# Shaping a minibinder against carboxymuconolactone decarboxylase

The target was a carboxymuconolactone decarboxylase, or possibly one domain of it. Its binding site was mostly helical, with a hydrophobic patch bordered by charged and polar side chains. The binder was a miniprotein of 85 residues. All structures and binding outcomes described here were computed, and none was measured.

Target sequence: MTSYQLHTADTADETAKEPLRVLEGAFGFVPAAAGLMAHSPALINTFFAAFGHFRGGGTFGPDERQVLLLSNAVANRSAWAVAFHTLESLQDGVEPAVVEAIRQGERPADERMAALSEFTRSLIERKGHVEDAEVVAFKAAGFTEEQVFEVITGVAISAMTNYTANLAGPPLEDAVVPHAWKTGYSTGA

Starting binder: MSEVFEKLPPRGRELLELMRALKQRIREANLNGKVNASSRRDKRRLRKAIREFLREPSATDDDAEKIVFYAQFLFGSEIRAVRRE

Predicted complex (target, then binder):
């Protein structure tokens, strides 16, 4: 397996330093995917802009953002991203039962979170070719037409982080280790 | 220390530290399953402090953009964006 350096602000190209500093400040450590994306200033700066808009300019609440991103990680089969977004989901107030259902590929009992999880997973799995009935169901759960398209921002963010982690295979950070993903969705089987 | 923090005037840097501290307390409360009733009060106080900073004659448009960006980055919809008046 090819080993890739996990960049920090000290080791990264000058144009990648600021995103790494901000992300470290927000999370308390440099997420492995961020340190890997820093190999390309174009990649990390594109991610950083999209992530900033998703968090700051978007309409999802903090718990909804994490349900969306955790669901994407499961759909993309990203062991690193599932572990990372499990921690972030708990920190942002997602109920542990919802987190566990998503990790297992199951439908959460919370109907609003289930609709969000199912919709974003379908977008990934079907490569955007969702059926009209799926959009209707998503809106019926209380989401807006703006949010139908806003989910795509989250899918794009996940593609950048999840594909990076899947390609590079980084070890889990210490804070993330307790949330390692050990389901039938294992990456090695 | 982040270069972003060093470029802000002292009151702007104090606001960033208050934002980070509040976010950390919210994260810890959520991880421990505790209801954090004081977070509503802290969010209101932080919004007020941001508005006061944005009204200062010494705060540039660039300073204002940085403060609003970081508030939105850390809290999103939990703290609505404020603008210079």
């Amino acid at each position: 397996m090819t080993s890739y350096q996990l960049h920090t602000a000290d080791t990264a190209d000058e144009t990648a330093k600021e995103p790494l500093r901000v992300l470290e400040g927000a999370f308390g450590f440099v997420p492995a995917a961020a340190g890997l994306m820093a190999h390309s200033p174009a990649l990390i700066n594109t991610f950083f802009a999209a992530f900033g808009h998703f968090r700051g300019g978007g309409t999802f609440g903090p718990d909804e953002r994490q349900v969306l991103l955790l669901s994407n990680a499961v759909a993309n089969r990203s062991a690193w991203a599932v572990a990372f977004h499990t921690l972030e989901s708990l920190q942002d107030g997602v109920e542990p039962a919802v987190v566990e259902a998503i990790r297992q590929g199951e439908r959460p009992a919370d109907e609003r979170m289930a609709a969000l999880s199912e919709f974003t997973r379908s977008l990934i799995e079907r490569k955007g070719h969702v059926e009209d009935a799926e959009v209707v169901a998503f809106k019926a759960a209380g989401f807006t037409e703006e949010q139908v398209f806003e989910v795509i921002t989250g899918v794009a963010i996940s593609a950048m982080t999840n594909y990076t982690a899947n390609l590079a295979g980084p070890p889990l950070e210490d804070a993330v280790v307790p949330h390692a993903w050990k389901t039938g969705y294992s990456t090695g089987a | 220390m982040s270069e972003v923090f060093e470029k802000l005037p002292p009151r702007g840097r104090e606001l960033l530290e208050l934002m980070r501290a509040l976010k950390q307390r919210i994260r810890e409360a959520n991880l421990n399953g505790k209801v954090n009733a004081s977070s509503r009060r802290d969010k209101r106080r932080l919004r007020k402090a941001i508005r006061e900073f944005l009204r200062e004659p010494s705060a540039t448009d660039d300073d204002a953009e940085k403060i609003v960006f970081y508030a939105q980055f850390l809290f999103g919809s939990e703290i609505r964006a404020v603008r210079r008046e």

Every mutation was made in the binder. Each variant was built from and compared with the parent, meaning the best design up to that point.

## The hydrophobic center and its flanks

The first variant was V4A/F73Y. V4, in the binder's N-terminal loop, rested against the target's E18. F73, in helix 3, lay among target residues V22, L23, A26, F48, F51 and G52, and its backbone formed a hydrogen bond with R55. Computed binding was about unchanged, so the parent was kept. A4 only grazed the target's E18, while Y73 retained most of the ring's contacts, suggesting that the patch could accommodate a hydroxyl.

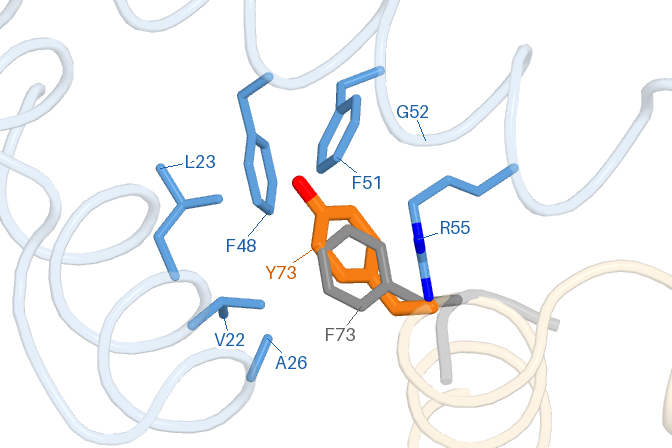
F73Y among target residues V22, F48, F51 and R55, with the old side chain in gray, the new one in orange and the target in blue. These views use one predicted model apiece and draw its polar contacts as dashes; the text counts only contacts that most of the models share.

R27F altered helix 1, where the arginine formed a salt bridge with the target's E88 and a hydrogen bond with its Q91. The variant came out behind in the prediction and was dropped. It could not be placed reliably on the target, so its contacts were unknown. A phenyl ring can make neither polar bond, which may have mattered in this parent.

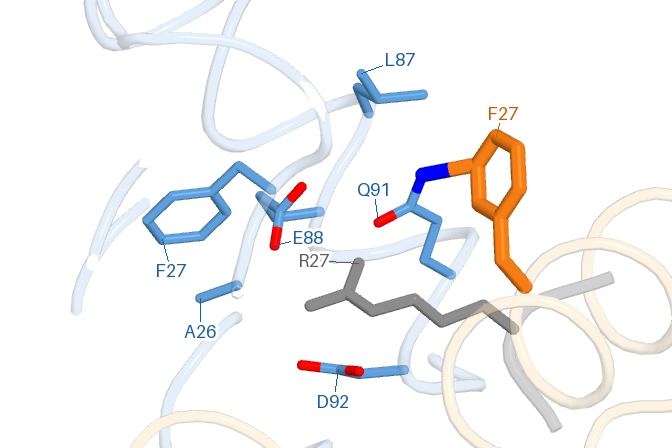
R27F near target residues F27, E88 and Q91.

F73L replaced the aromatic ring in the hydrophobic patch with a smaller, aliphatic group. It was level with the parent by the score and was not retained. Leucine touched the target's V22, A26 and F51 and preserved the backbone bond to R55. The position apparently did not require a ring.

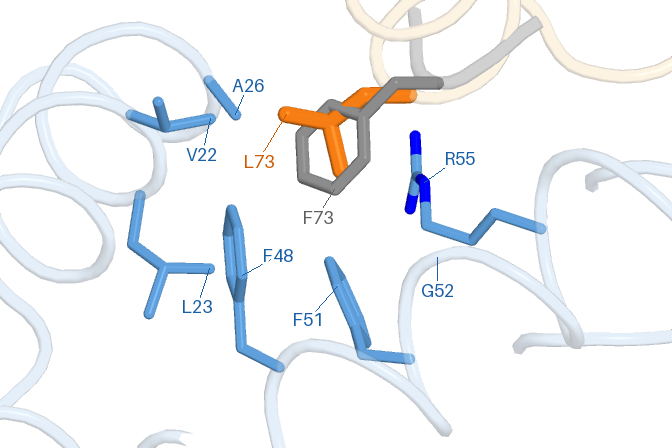
F73L beside target residues V22, A26, F51 and R55.

G76P changed a helix 4 glycine that only brushed the target's R55 and R65. Computed binding hardly moved, and the parent stood. Proline lay against both arginines, but the binder's L31 lost contact with the target's L90 and Q91, perhaps offsetting any benefit.

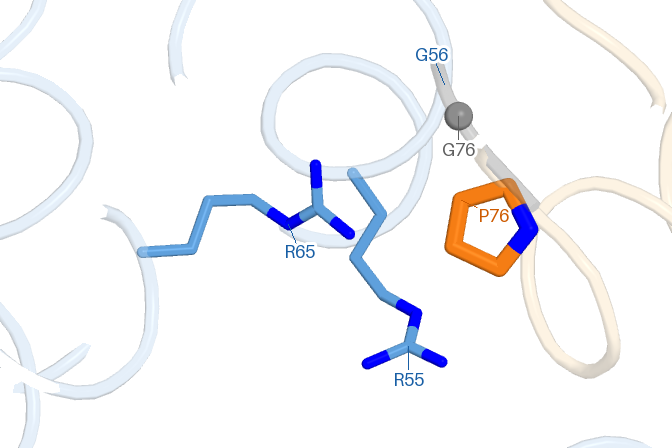
G76P near target residues R55, G56 and R65.

R20L/F73L combined the leucine in the patch with a mutation in helix 1, where R20 made only glancing contact with the target's G25. The variant came out far ahead in the prediction and became the parent. L20 settled against that glycine, L73 stayed in the patch, and the binder's F5 gained contact with the target's R21. Because F73L alone had been neutral, the comparison pointed to R20L, at least in the presence of L73. Glycine leaves a helix surface exposed, and a nonpolar side chain probably covered it better than a flexible, charged one.

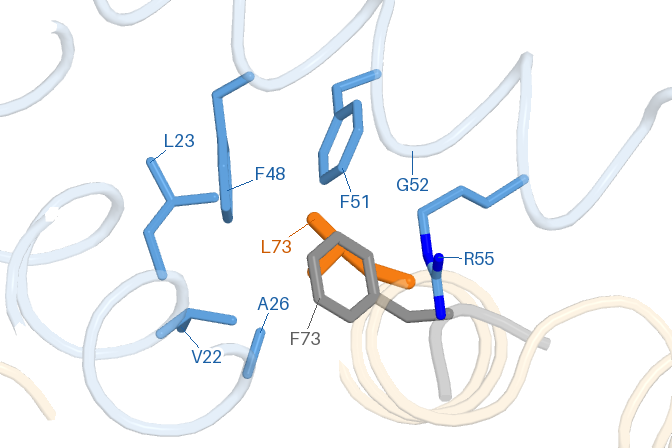
F73L, one of this variant's two mutations, among target residues V22, F48, F51 and G52.

## Helix 4 and the target's arginines

G76P was tried again in the new parent, where the glycine skimmed the target's R55, G56 and R65. This time computed binding went up, and the proline was carried forward. It rested on the target's R55, and the binder's K66 gained a salt bridge with E18, although its R27 lost the one with E88. Proline restricts the backbone and may have steadied helix 4, but the contacts did not clearly explain why it helped only in this background.

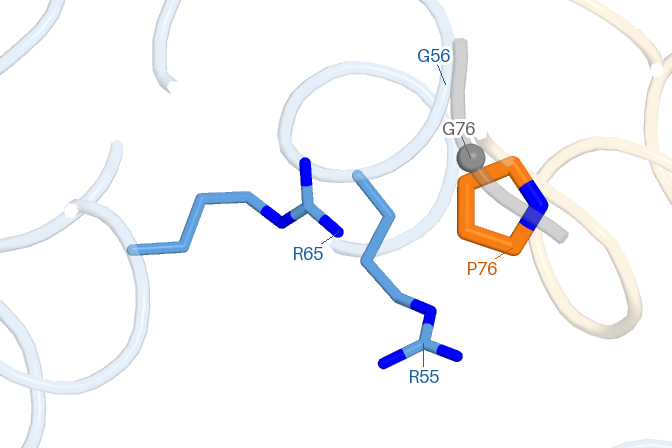
G76P beside target residues R55, G56 and R65.

S77D changed the next residue, a serine with no lasting contact with the target. The variant was superior by the score and became the parent. D77 lay against the target's P62 and formed a salt bridge with R65, while the binder's R80 gained a hydrogen bond to the backbone of T59. The likely advantage was a negative charge placed within reach of a positive one.

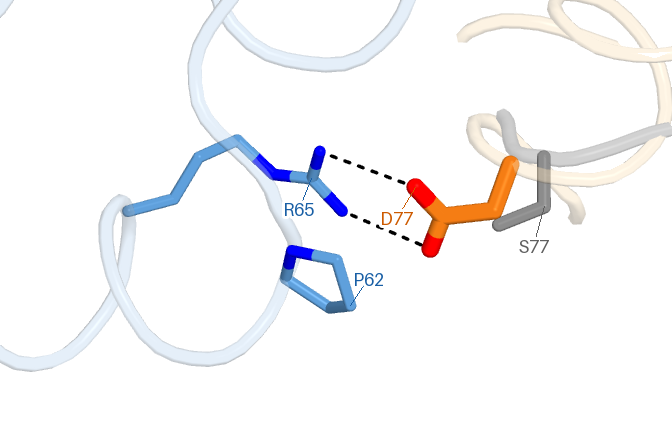
S77D beside target residues P62 and R65.

## Helix 1 and the N-terminal loop

R27F/Q72G altered two helices at once. In this parent, R27 bonded to the backbone of the target's G25 and touched its F27 and G28, while Q72, in helix 3, contacted the target's G52 and G56. The prediction was essentially a tie, and neither mutation was kept. The new phenylalanine nestled against target residues F27, F29, L87 and Q91, and G72 made a backbone hydrogen bond with G56. A ring could therefore fit at position 27, but with both the parent and position 72 changed, the difference from the earlier R27F had no single identifiable cause.

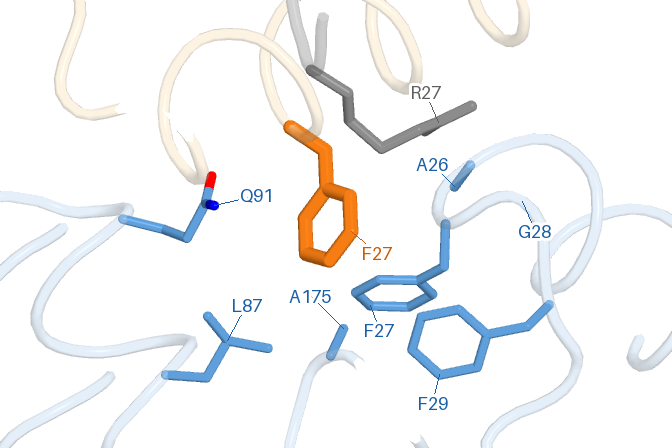
R27F among target residues F27, F29, L87 and Q91.

K23F replaced a helix 1 lysine that touched the target's A26 and sat close to the like charge of R55. Computed binding went down sharply, and the variant was discarded. F23 still touched the target's A26, but the binder's R27 shifted and its L73 lost contact with V22. The bulky ring may have disturbed neighboring packing, outweighing any relief of charge repulsion.

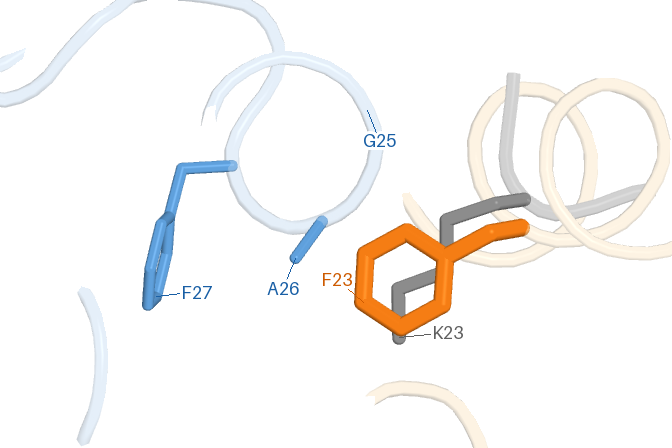
K23F near target residues G25, A26 and F27.

F5Y added a hydroxyl to the loop phenylalanine that lay on the target's R21 and V22. The variant was inferior by the score, so F5 stayed. Y5 held no stable contact, and the binder's L20 came away from the target's G25. This spot seemed to prefer a wholly nonpolar side chain.

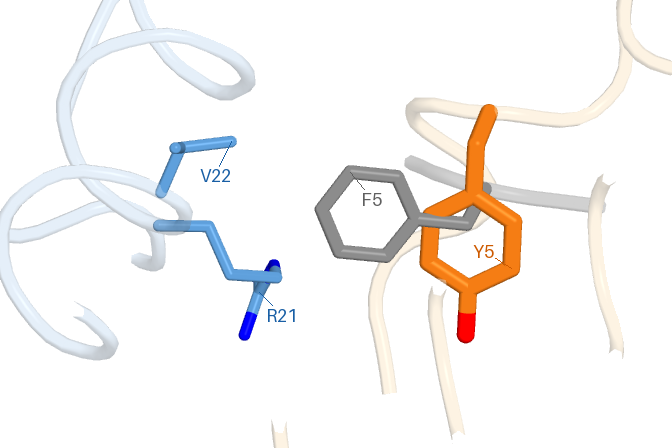
F5Y near target residues R21 and V22.

L20I moved the branch point of the side chain covering the target's G25. It came out ahead in the prediction and was adopted. I20 covered the same glycine, the binder's V4 reached the target's R21, and its R27 regained the salt bridge with E88. The local contact did not explain the gain, which may have come from a small adjustment of the whole pose.

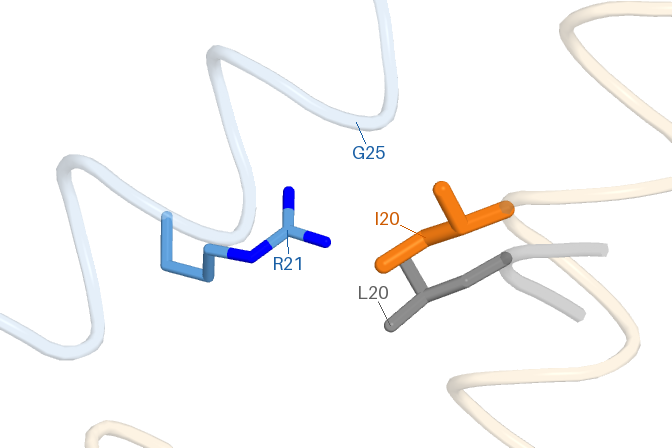
L20I beside target residues R21 and G25.

## Around the rim of the patch

Y70S shortened a helix 3 tyrosine that formed a hydrogen bond with the target's E18 and leaned on E18, V22 and F48. Computed binding went down, and the tyrosine was kept. S70 barely reached the target's V22, and the binder's L73 lost contact with G52. Serine offered a hydroxyl too, but presumably lacked the length to deliver it and the surface to replace the ring.

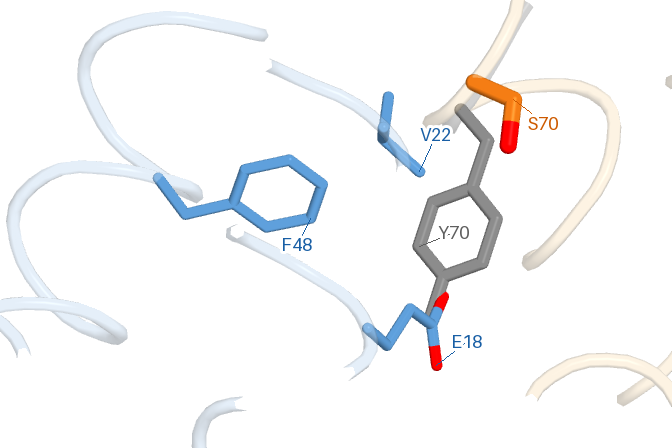
Y70S near target residues E18, V22 and F48.

F5K put a positive charge in place of the ring resting on the target's R21 and V22. The variant came out behind in the prediction and was set aside. K5 made no persistent contact, and although the binder's K7 gained a salt bridge with the target's E18, its K66 lost one. As with tyrosine, added polarity appeared to unseat the residue, perhaps aggravated here by repulsion from the target's R21.

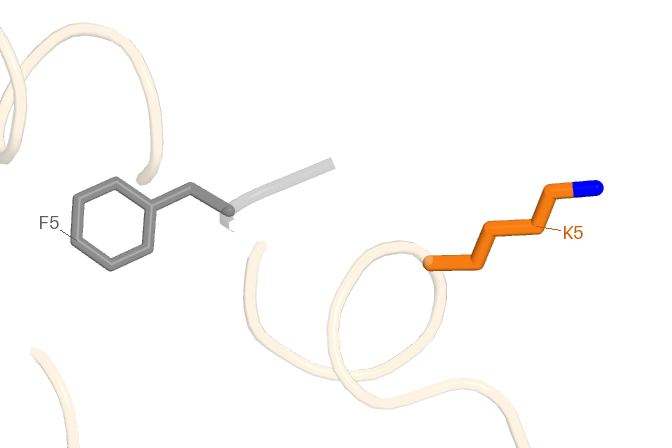
F5K with the old binder laid onto the new pose, where no target residue was close enough to be drawn.

I20F enlarged the side chain lying over the target's G25. It matched the parent by the score, and isoleucine remained. F20 reached the target's V22 as well as G25, but the binder's V4, K66 and F69 each lost a contact. The position seemed to accept several nonpolar shapes without rewarding extra bulk.

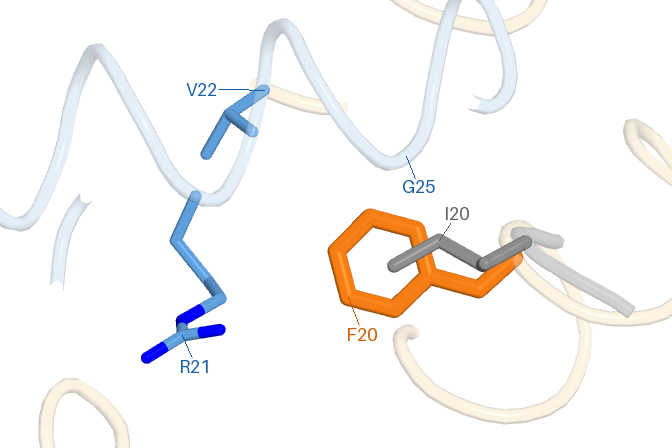
I20F beside target residues R21, V22 and G25.

Q72E gave a negative charge to the glutamine resting on the target's G56. Computed binding went down, so the parent was unchanged. E72 only grazed the target's R55 and G56 and formed no salt bridge, while the binder's R80 lost its bond to the backbone of F60. Unlike glutamine or the glycine tried earlier, glutamate may have brought an unpaired charge to the interface.

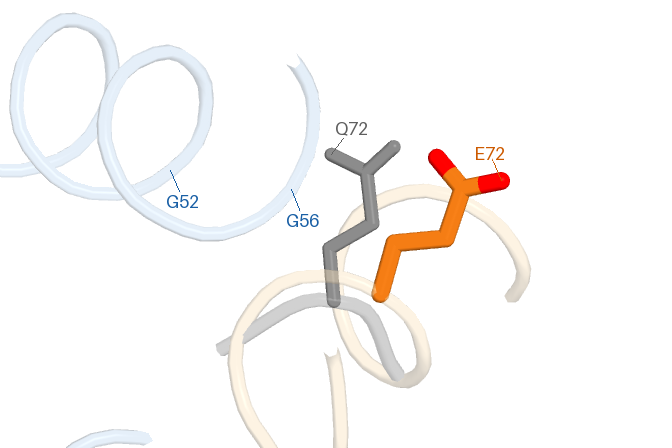
Q72E near target residues G52 and G56.

D77I replaced the aspartate that touched the target's P62 and paired with R65. This variant was inferior by the score and was not kept. I77 still touched P62, but the salt bridge was gone, and the binder's P76 lost contact with the target's R55. Together with S77D, this suggested that charge mattered more here than nonpolar surface.

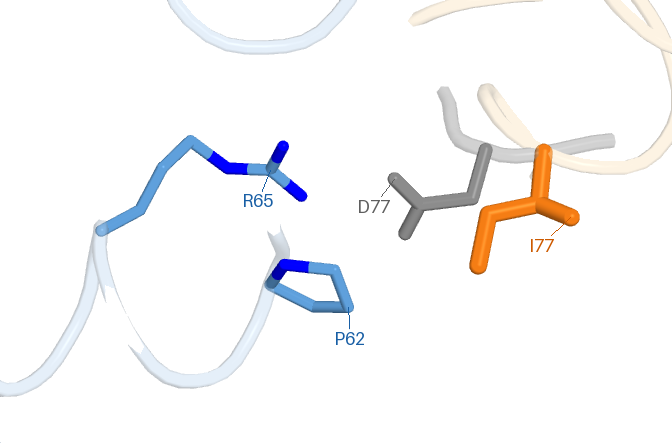
D77I beside target residues P62 and R65.

## What the target favored

The best design carried R20I/F73L/G76P/S77D. It came out far ahead of the starting binder in the prediction, and its interface was modelled with confidence.

Final binder: MSEVFEKLPPRGRELLELMIALKQRIREANLNGKVNASSRRDKRRLRKAIREFLREPSATDDDAEKIVFYAQLLFPDEIRAVRRE

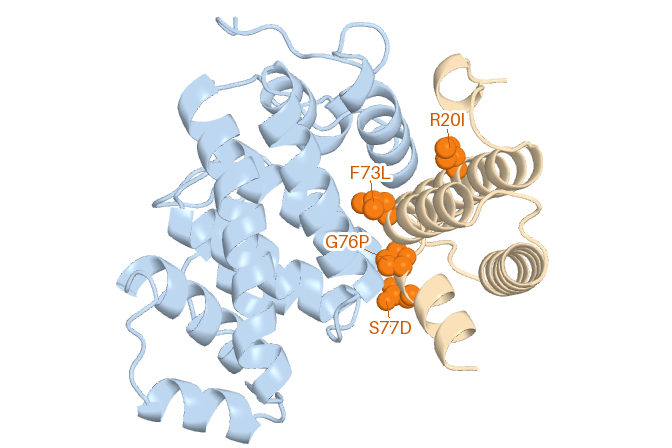
The whole final complex, with the target in pale blue, the binder in pale orange and the side chains that differ from the start as orange spheres.

The predictions favored a hydrophobic center built on helix 3. Binder position 73 faced the target's V22, F48 and F51 and accepted leucine or an aromatic ring, flanked by F69 and L74, which were never varied. Y70 linked this center to the target's E18. Position 20 was best served by a nonpolar side chain over the target's G25, and position 5 by phenylalanine against R21 and V22.

At the edges, the predictions favored aspartate at binder position 77, paired with the target's R65, and proline at 76 once R20L/F73L was present. Lysine at 23 and glutamine at 72 were worth keeping, and arginine at 27, facing the target's E88 and Q91, was never bettered. The changes to avoid were added polarity at 5, phenylalanine at 23, a short side chain at 70, a negative charge at 72 and loss of the negative charge at 77.